Biochemist: The target is a hemerythrin from Comamonadaceae. Which part of its surface does the binder cover? Here are the sequences.

Target: MSIEWNESYKIGQAEIDQQHQHLFALTRALLEETDETRMRSLIMLLYKHTREHFELEEHLMRQLNFPDLHAHVHDHSHLLGKLNAISKEMGQGVFNKPALEQLMGDWTLRHILQDDAALAAFMR

Starting binder: SEREEKIALLNLFISDYKAMLKEYLKKVEKARKYGASEKERADIAEMKSMLKELAELLGDMYEDIYLN

This is the structural model for those sequences.
């Protein structure tokens, strides 16, 4: 899966769409980076913005009594766990680029287009 | 445990933050001594912006472990 933002990934909630777009931009920057210190910084920024994005979604789900909150929290923990694993490997000097590409592909196909779209529809 | 994993990740990120800060300070010192191109100034500004965000992350992670 290409790590390129596509307007068809928008789900109709401006702040969420902006956060998704930013996460794609950080991922592309990380995949293209060759300086190890900058790579480690970009991984941390990706982690920060991923964490903040999930916190926003979970907050909205709680306010709305969204019926699938638990499933979303579980999926968020799983995705963040994969990013943690990539971060730990980078701490050992190994950037697992295929794992990052797969994580962002899974994020797009499952989380954004299915789960977040369901949240956005519920918020309508 | 989940707490031990959070602490390990925080310590890793603190180490990476310190490395980035060290490189930033080297660039600022070089710029002070020898001047800096427009590109070098942009790089320094970008590094500064990244460090500010990372400091916020580290604070939030610390509070999550020890205050929440």

Structural biologist: It covers a helical face formed by two stretches of the target, Thr37 to Glu52 and Asn84 to Gly91. Met44, Leu45 and Tyr47 offer hydrophobic surface, with charged residues such as Arg38, Arg40 and Lys48 around them. The binder lays two helices against this face. All the structures and changes in binding we discuss come from computation, with nothing measured.

Biochemist: The first round is Met20Phe, in the binder's first helix, where the methionine rests against the target's Thr37. What happens?

Structural biologist: It scores above the starting design and becomes the current lead. Phe20 keeps the contact with Thr37 and also reaches the target's Ser41. A rigid ring may cover these small side chains better than flexible methionine, though that explanation is tentative.

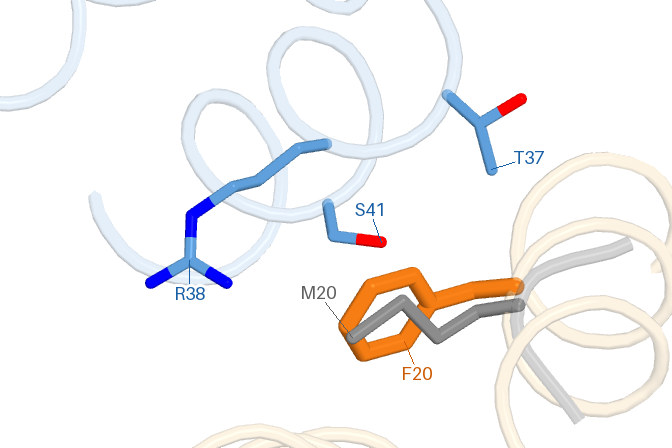
Met20Phe beside the target's Thr37, Arg38 and Ser41, with the old side chain gray, the new one orange and target residues blue. Each close-up shows one of several predicted models, with close polar atoms joined by dashes; some don't hold up in repeat predictions, and the text doesn't count them.

Biochemist: Next is Phe13His, on the same helix. The phenylalanine sits against the target's Met44, Tyr47 and Ser87.

Structural biologist: This is expected to be a weaker binder than the current lead, so Phe13 stays. Histidine holds on to Met44 alone, although the binder's Glu56 gains packing against the target's Lys48. The smaller, more polar ring probably covers this largely hydrophobic patch less well.

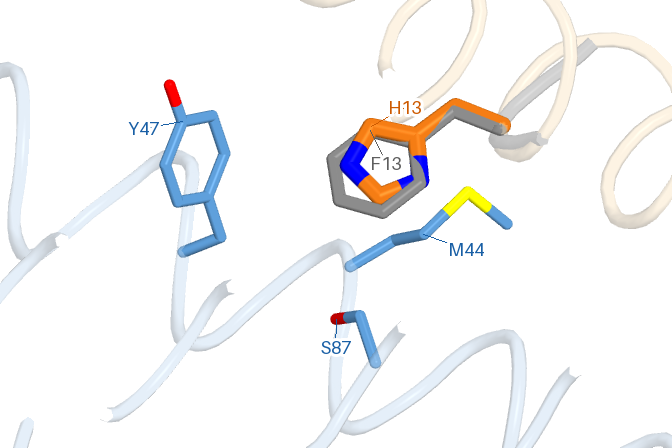
Phe13His with the target's Met44, Tyr47 and Ser87.

Biochemist: What about Phe13Tyr, replacing the same ring against Met44, Tyr47 and Ser87?

Structural biologist: Predicted affinity is about the same, and the phenylalanine remains. Tyrosine preserves those contacts and adds a hydrogen bond to Ser87. The six-membered ring seems to be what counts, while the new bond may only repay the cost of taking the hydroxyl out of water.

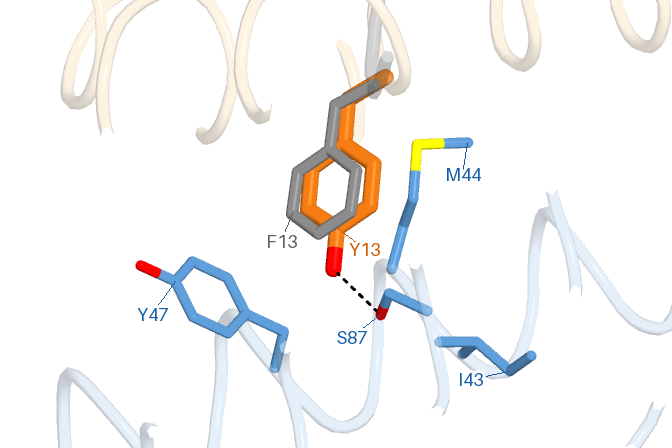
Phe13Tyr with the target's Ile43, Met44, Tyr47 and Ser87.

Biochemist: Then comes Asp16Phe, a turn along the first helix. The aspartate touches the target's Arg40 and Met44 and forms a salt bridge with that arginine.

Structural biologist: Predicted affinity is higher, and this becomes the current lead, carrying Phe16 and Phe20. The salt bridge is gone, but the ring still lies against Arg40 and Met44 and extends to the target's Met90 and Gly91. Burying nonpolar surface across both target stretches probably outweighs an ion pair that competes with water.

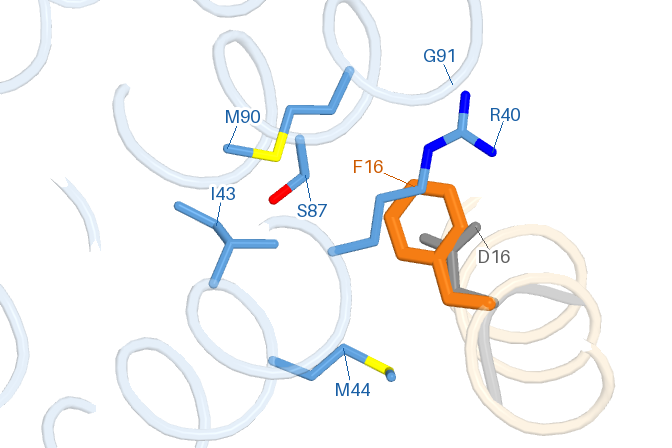
Asp16Phe among the target's Arg40, Ile43, Met44, Ser87, Met90 and Gly91.

Biochemist: How does Leu9Arg fare? That leucine, earlier in the first helix, contacts the target's Tyr47 and Asn84.

Structural biologist: It scores level with the current lead and is not kept. Arginine maintains both contacts and makes a hydrogen bond to Asn84, while the binder's Leu12 loses its packing against the target's Ser87. Arginine's long stem may stand in for leucine, with the gain and loss roughly cancelling.

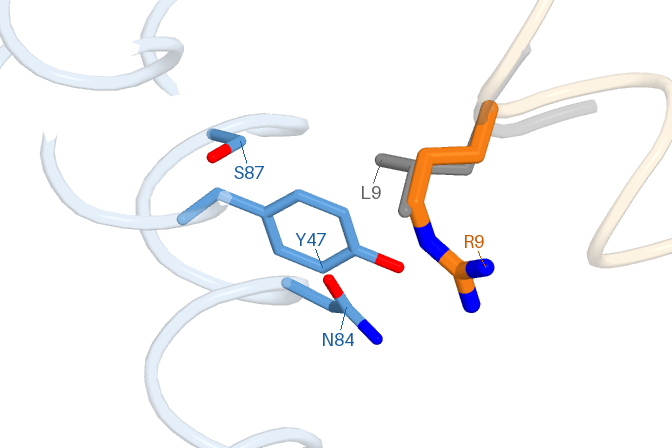
Leu9Arg near the target's Tyr47, Asn84 and Ser87.

Biochemist: Glu23Thr changes a first-helix glutamate that only grazes the target's Thr37.

Structural biologist: Predicted affinity hardly moves, so Glu23 stays. Threonine makes equally faint contact with Thr37. At this fringe of the interface, neither the charge nor the length appears to matter much.

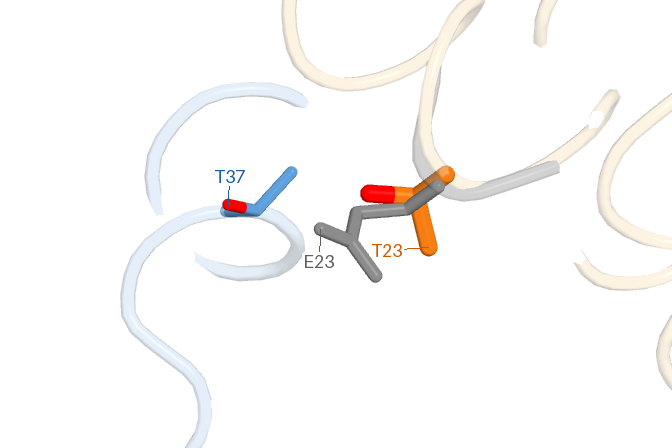
Glu23Thr beside the target's Thr37.

Biochemist: On the binder's second helix, Glu46 forms a salt bridge with the target's Arg38. What does Glu46Trp do?

Structural biologist: It is expected to bind about as well as the current lead, which stands. Tryptophan gives up the bridge and only brushes Arg38 and the target's Leu42, while the binder's Lys27 now lies near the similarly charged Arg38. The bridge may be worth little, and the large ring finds no snug site.

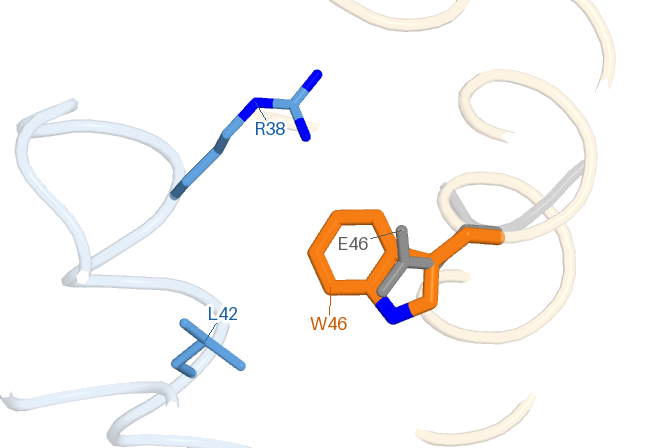
Glu46Trp with the target's Arg38 and Leu42.

Biochemist: Back on the first helix, the substitution is Leu12Thr. In the current lead, that leucine leans on the target's Ser87 and Lys88.

Structural biologist: The two designs score alike, and Leu12 is retained. The shorter threonine just skims Ser87 and the target's Gly91. Leucine's packing against these polar neighbours presumably contributes little.

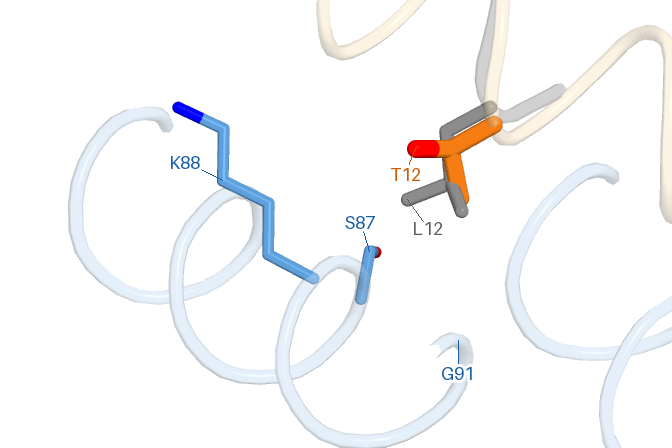
Leu12Thr near the target's Ser87, Lys88 and Gly91.

Biochemist: And Met61Leu? The methionine lies late in the second helix, against the target's Tyr47.

Structural biologist: There is no real change in predicted affinity, so Met61 remains. Leucine contacts the target's Arg51 instead of Tyr47, and one peripheral contact may simply substitute for another.

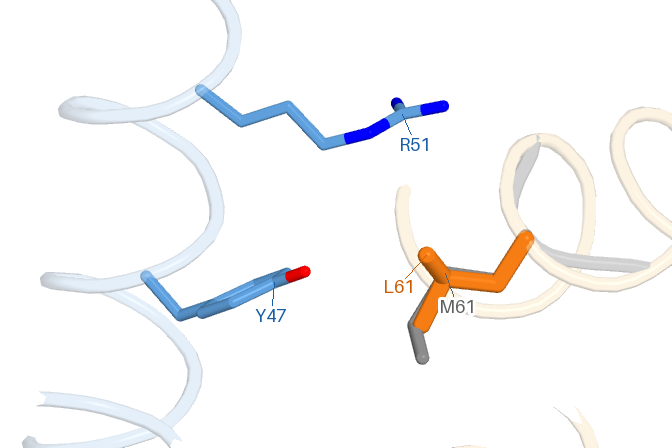
Met61Leu with the target's Tyr47 and Arg51.

Biochemist: Phe20Ala cuts the binder's ring against the target's Thr37 and Ser41 down to a methyl group. What follows?

Structural biologist: It scores about the same as the current lead, which keeps Phe20. Alanine has little contact with either residue. The binder's Glu23 settles against Thr37, and its Asp43 loses a salt bridge to the target's Arg38. The contacts don't explain why phenylalanine improves on methionine yet alanine matches it here. Phe16 is now present and might make this position less important, but that is untested.

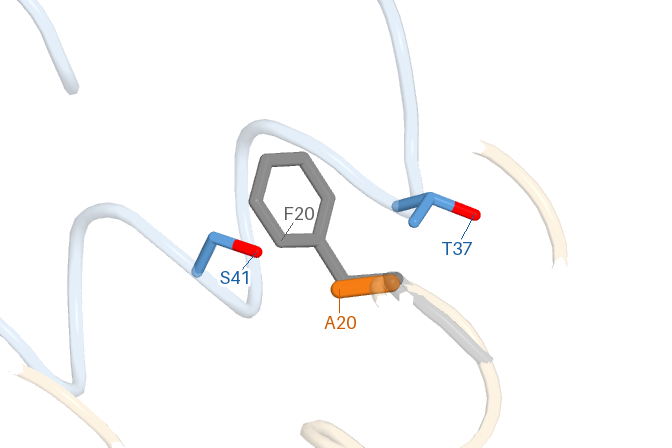
Phe20Ala beside the target's Thr37 and Ser41.

Biochemist: Next door is Ala19Phe, where the binder's alanine is only just in reach of the target's Thr37.

Structural biologist: Predicted affinity is essentially unchanged, and Ala19 stays. Despite its size, the ring makes no more than glancing contact with Thr37. This position is probably poorly placed to bring a side chain onto the target.

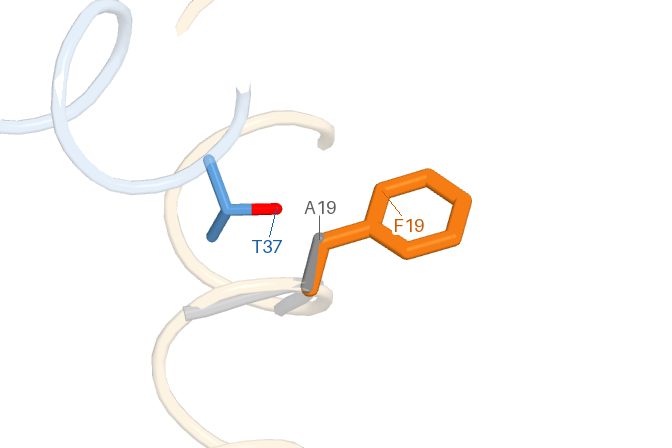
Ala19Phe near the target's Thr37.

Biochemist: Glu46Ala returns to the second-helix glutamate that pairs with the target's Arg38.

Structural biologist: This is expected to be neither a stronger nor a weaker binder, so the glutamate remains. Alanine has no lasting contact with the target. The binder's Met47 packs against Arg38, and Lys27 again sits near that positive charge. Taken with the tryptophan result, this suggests the salt bridge is dispensable.

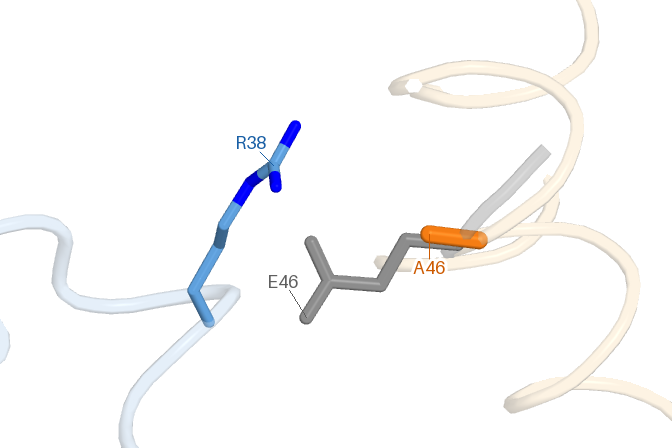
Glu46Ala with the target's Arg38.

Biochemist: What about Met50Ile? This second-helix methionine spans the target's Ser41, Leu42 and Leu45.

Structural biologist: It scores on a par with the current lead and is not carried forward. Isoleucine retains only Leu45. The binder's Glu46 loses its bridge to the target's Arg38, while binder residues Met47 and Lys27 come up to that arginine, the first packing against it and the second bringing a like charge. Hydrophobic contact with Leu45 may be enough, or Met47 may compensate.

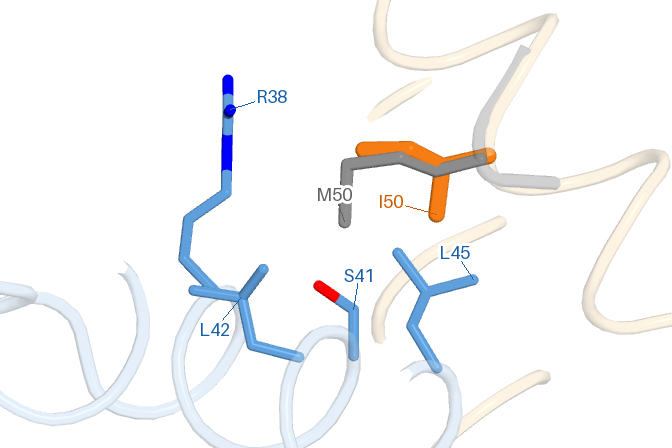
Met50Ile with the target's Arg38, Ser41, Leu42 and Leu45.

Biochemist: Ala19Ser revisits the first-helix alanine at the margin of the target's Thr37.

Structural biologist: Predicted affinity holds steady, and the current lead is unchanged. Serine also scarcely meets Thr37. Since small, polar and aromatic side chains all fare alike, this position seems to have little role in the interface.

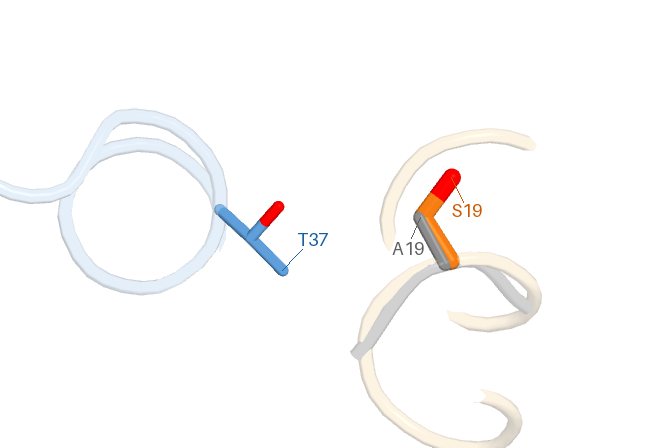
Ala19Ser near the target's Thr37.

Biochemist: Tyr17Leu replaces a first-helix tyrosine that lightly touches the target's Met44. Does that matter?

Structural biologist: The variant is expected to bind much as the current lead does, so Tyr17 stays. Leucine's contact with Met44 is just as light. Other binder residues already surround that methionine, probably leaving little for this position to add.

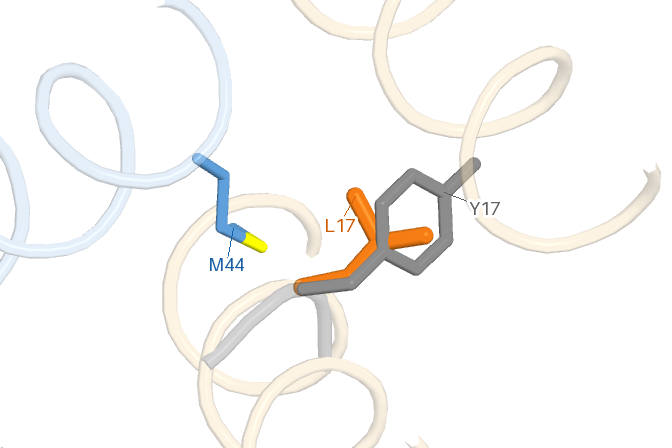
Tyr17Leu beside the target's Met44.

Biochemist: And Lys18Val, at a first-helix lysine with no consistent contact with the target?

Structural biologist: It scores no differently to speak of, and Lys18 is kept. Valine makes no lasting contact either, as would suit a position facing away from the interface.

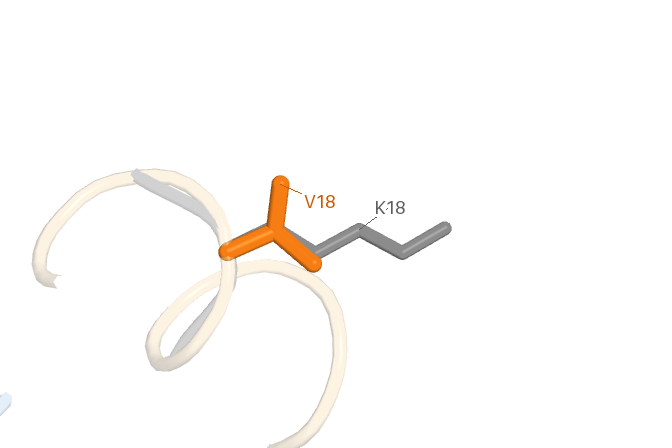
Lys18Val, with no target residue close enough to be drawn.

Biochemist: Which design comes out best overall?

Structural biologist: The one carrying Asp16Phe/Met20Phe. Its predicted affinity is far higher than that of the starting design, and its interface is modelled with confidence.

Final binder: SEREEKIALLNLFISFYKAFLKEYLKKVEKARKYGASEKERADIAEMKSMLKELAELLGDMYEDIYLN

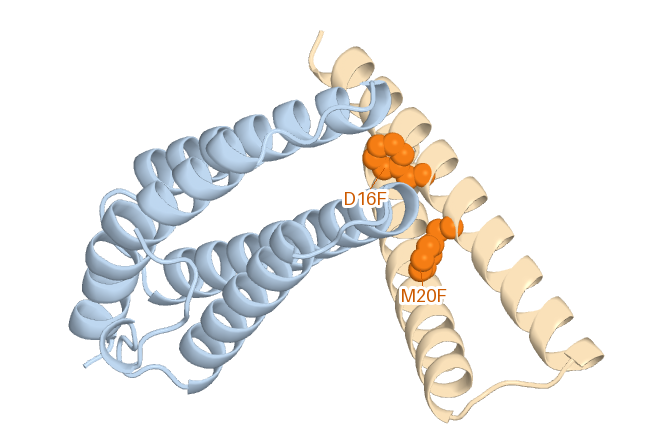
The whole final complex, with the target pale blue, the binder pale orange and the side chains that differ from the start as orange spheres.

Biochemist: So what does this target want from a binder?

Structural biologist: The predictions favor hydrophobic coverage around the target's Met44 and Tyr47. Binder position 13 does best with phenylalanine or tyrosine. Position 16 prefers phenylalanine to aspartate, with the ring reaching from the target's Arg40 and Met44 across to Met90 and Gly91. At position 20, phenylalanine is favored over methionine, although alanine does as well once Phe16 is present.

On the binder's second helix, Leu54 and Leu57 also cover Met44, and position 50 accepts methionine or isoleucine against the target's Leu45. The binder's Glu53 and Glu56 pair with the target's Lys48, while its Asp60 sits near the like charge of the target's Glu52. Those leucines and acidic residues are never varied, so their importance rests on the modelled structure alone.

Binder positions 9, 12, 17, 18, 19, 23, 46 and 61 tolerate the substitutions tried, and neither added hydrogen bonds nor extra bulk at the rim brings a predicted gain. The things to avoid are a smaller, polar ring such as histidine at position 13, and preserving a salt bridge at position 16 at the expense of broader nonpolar packing.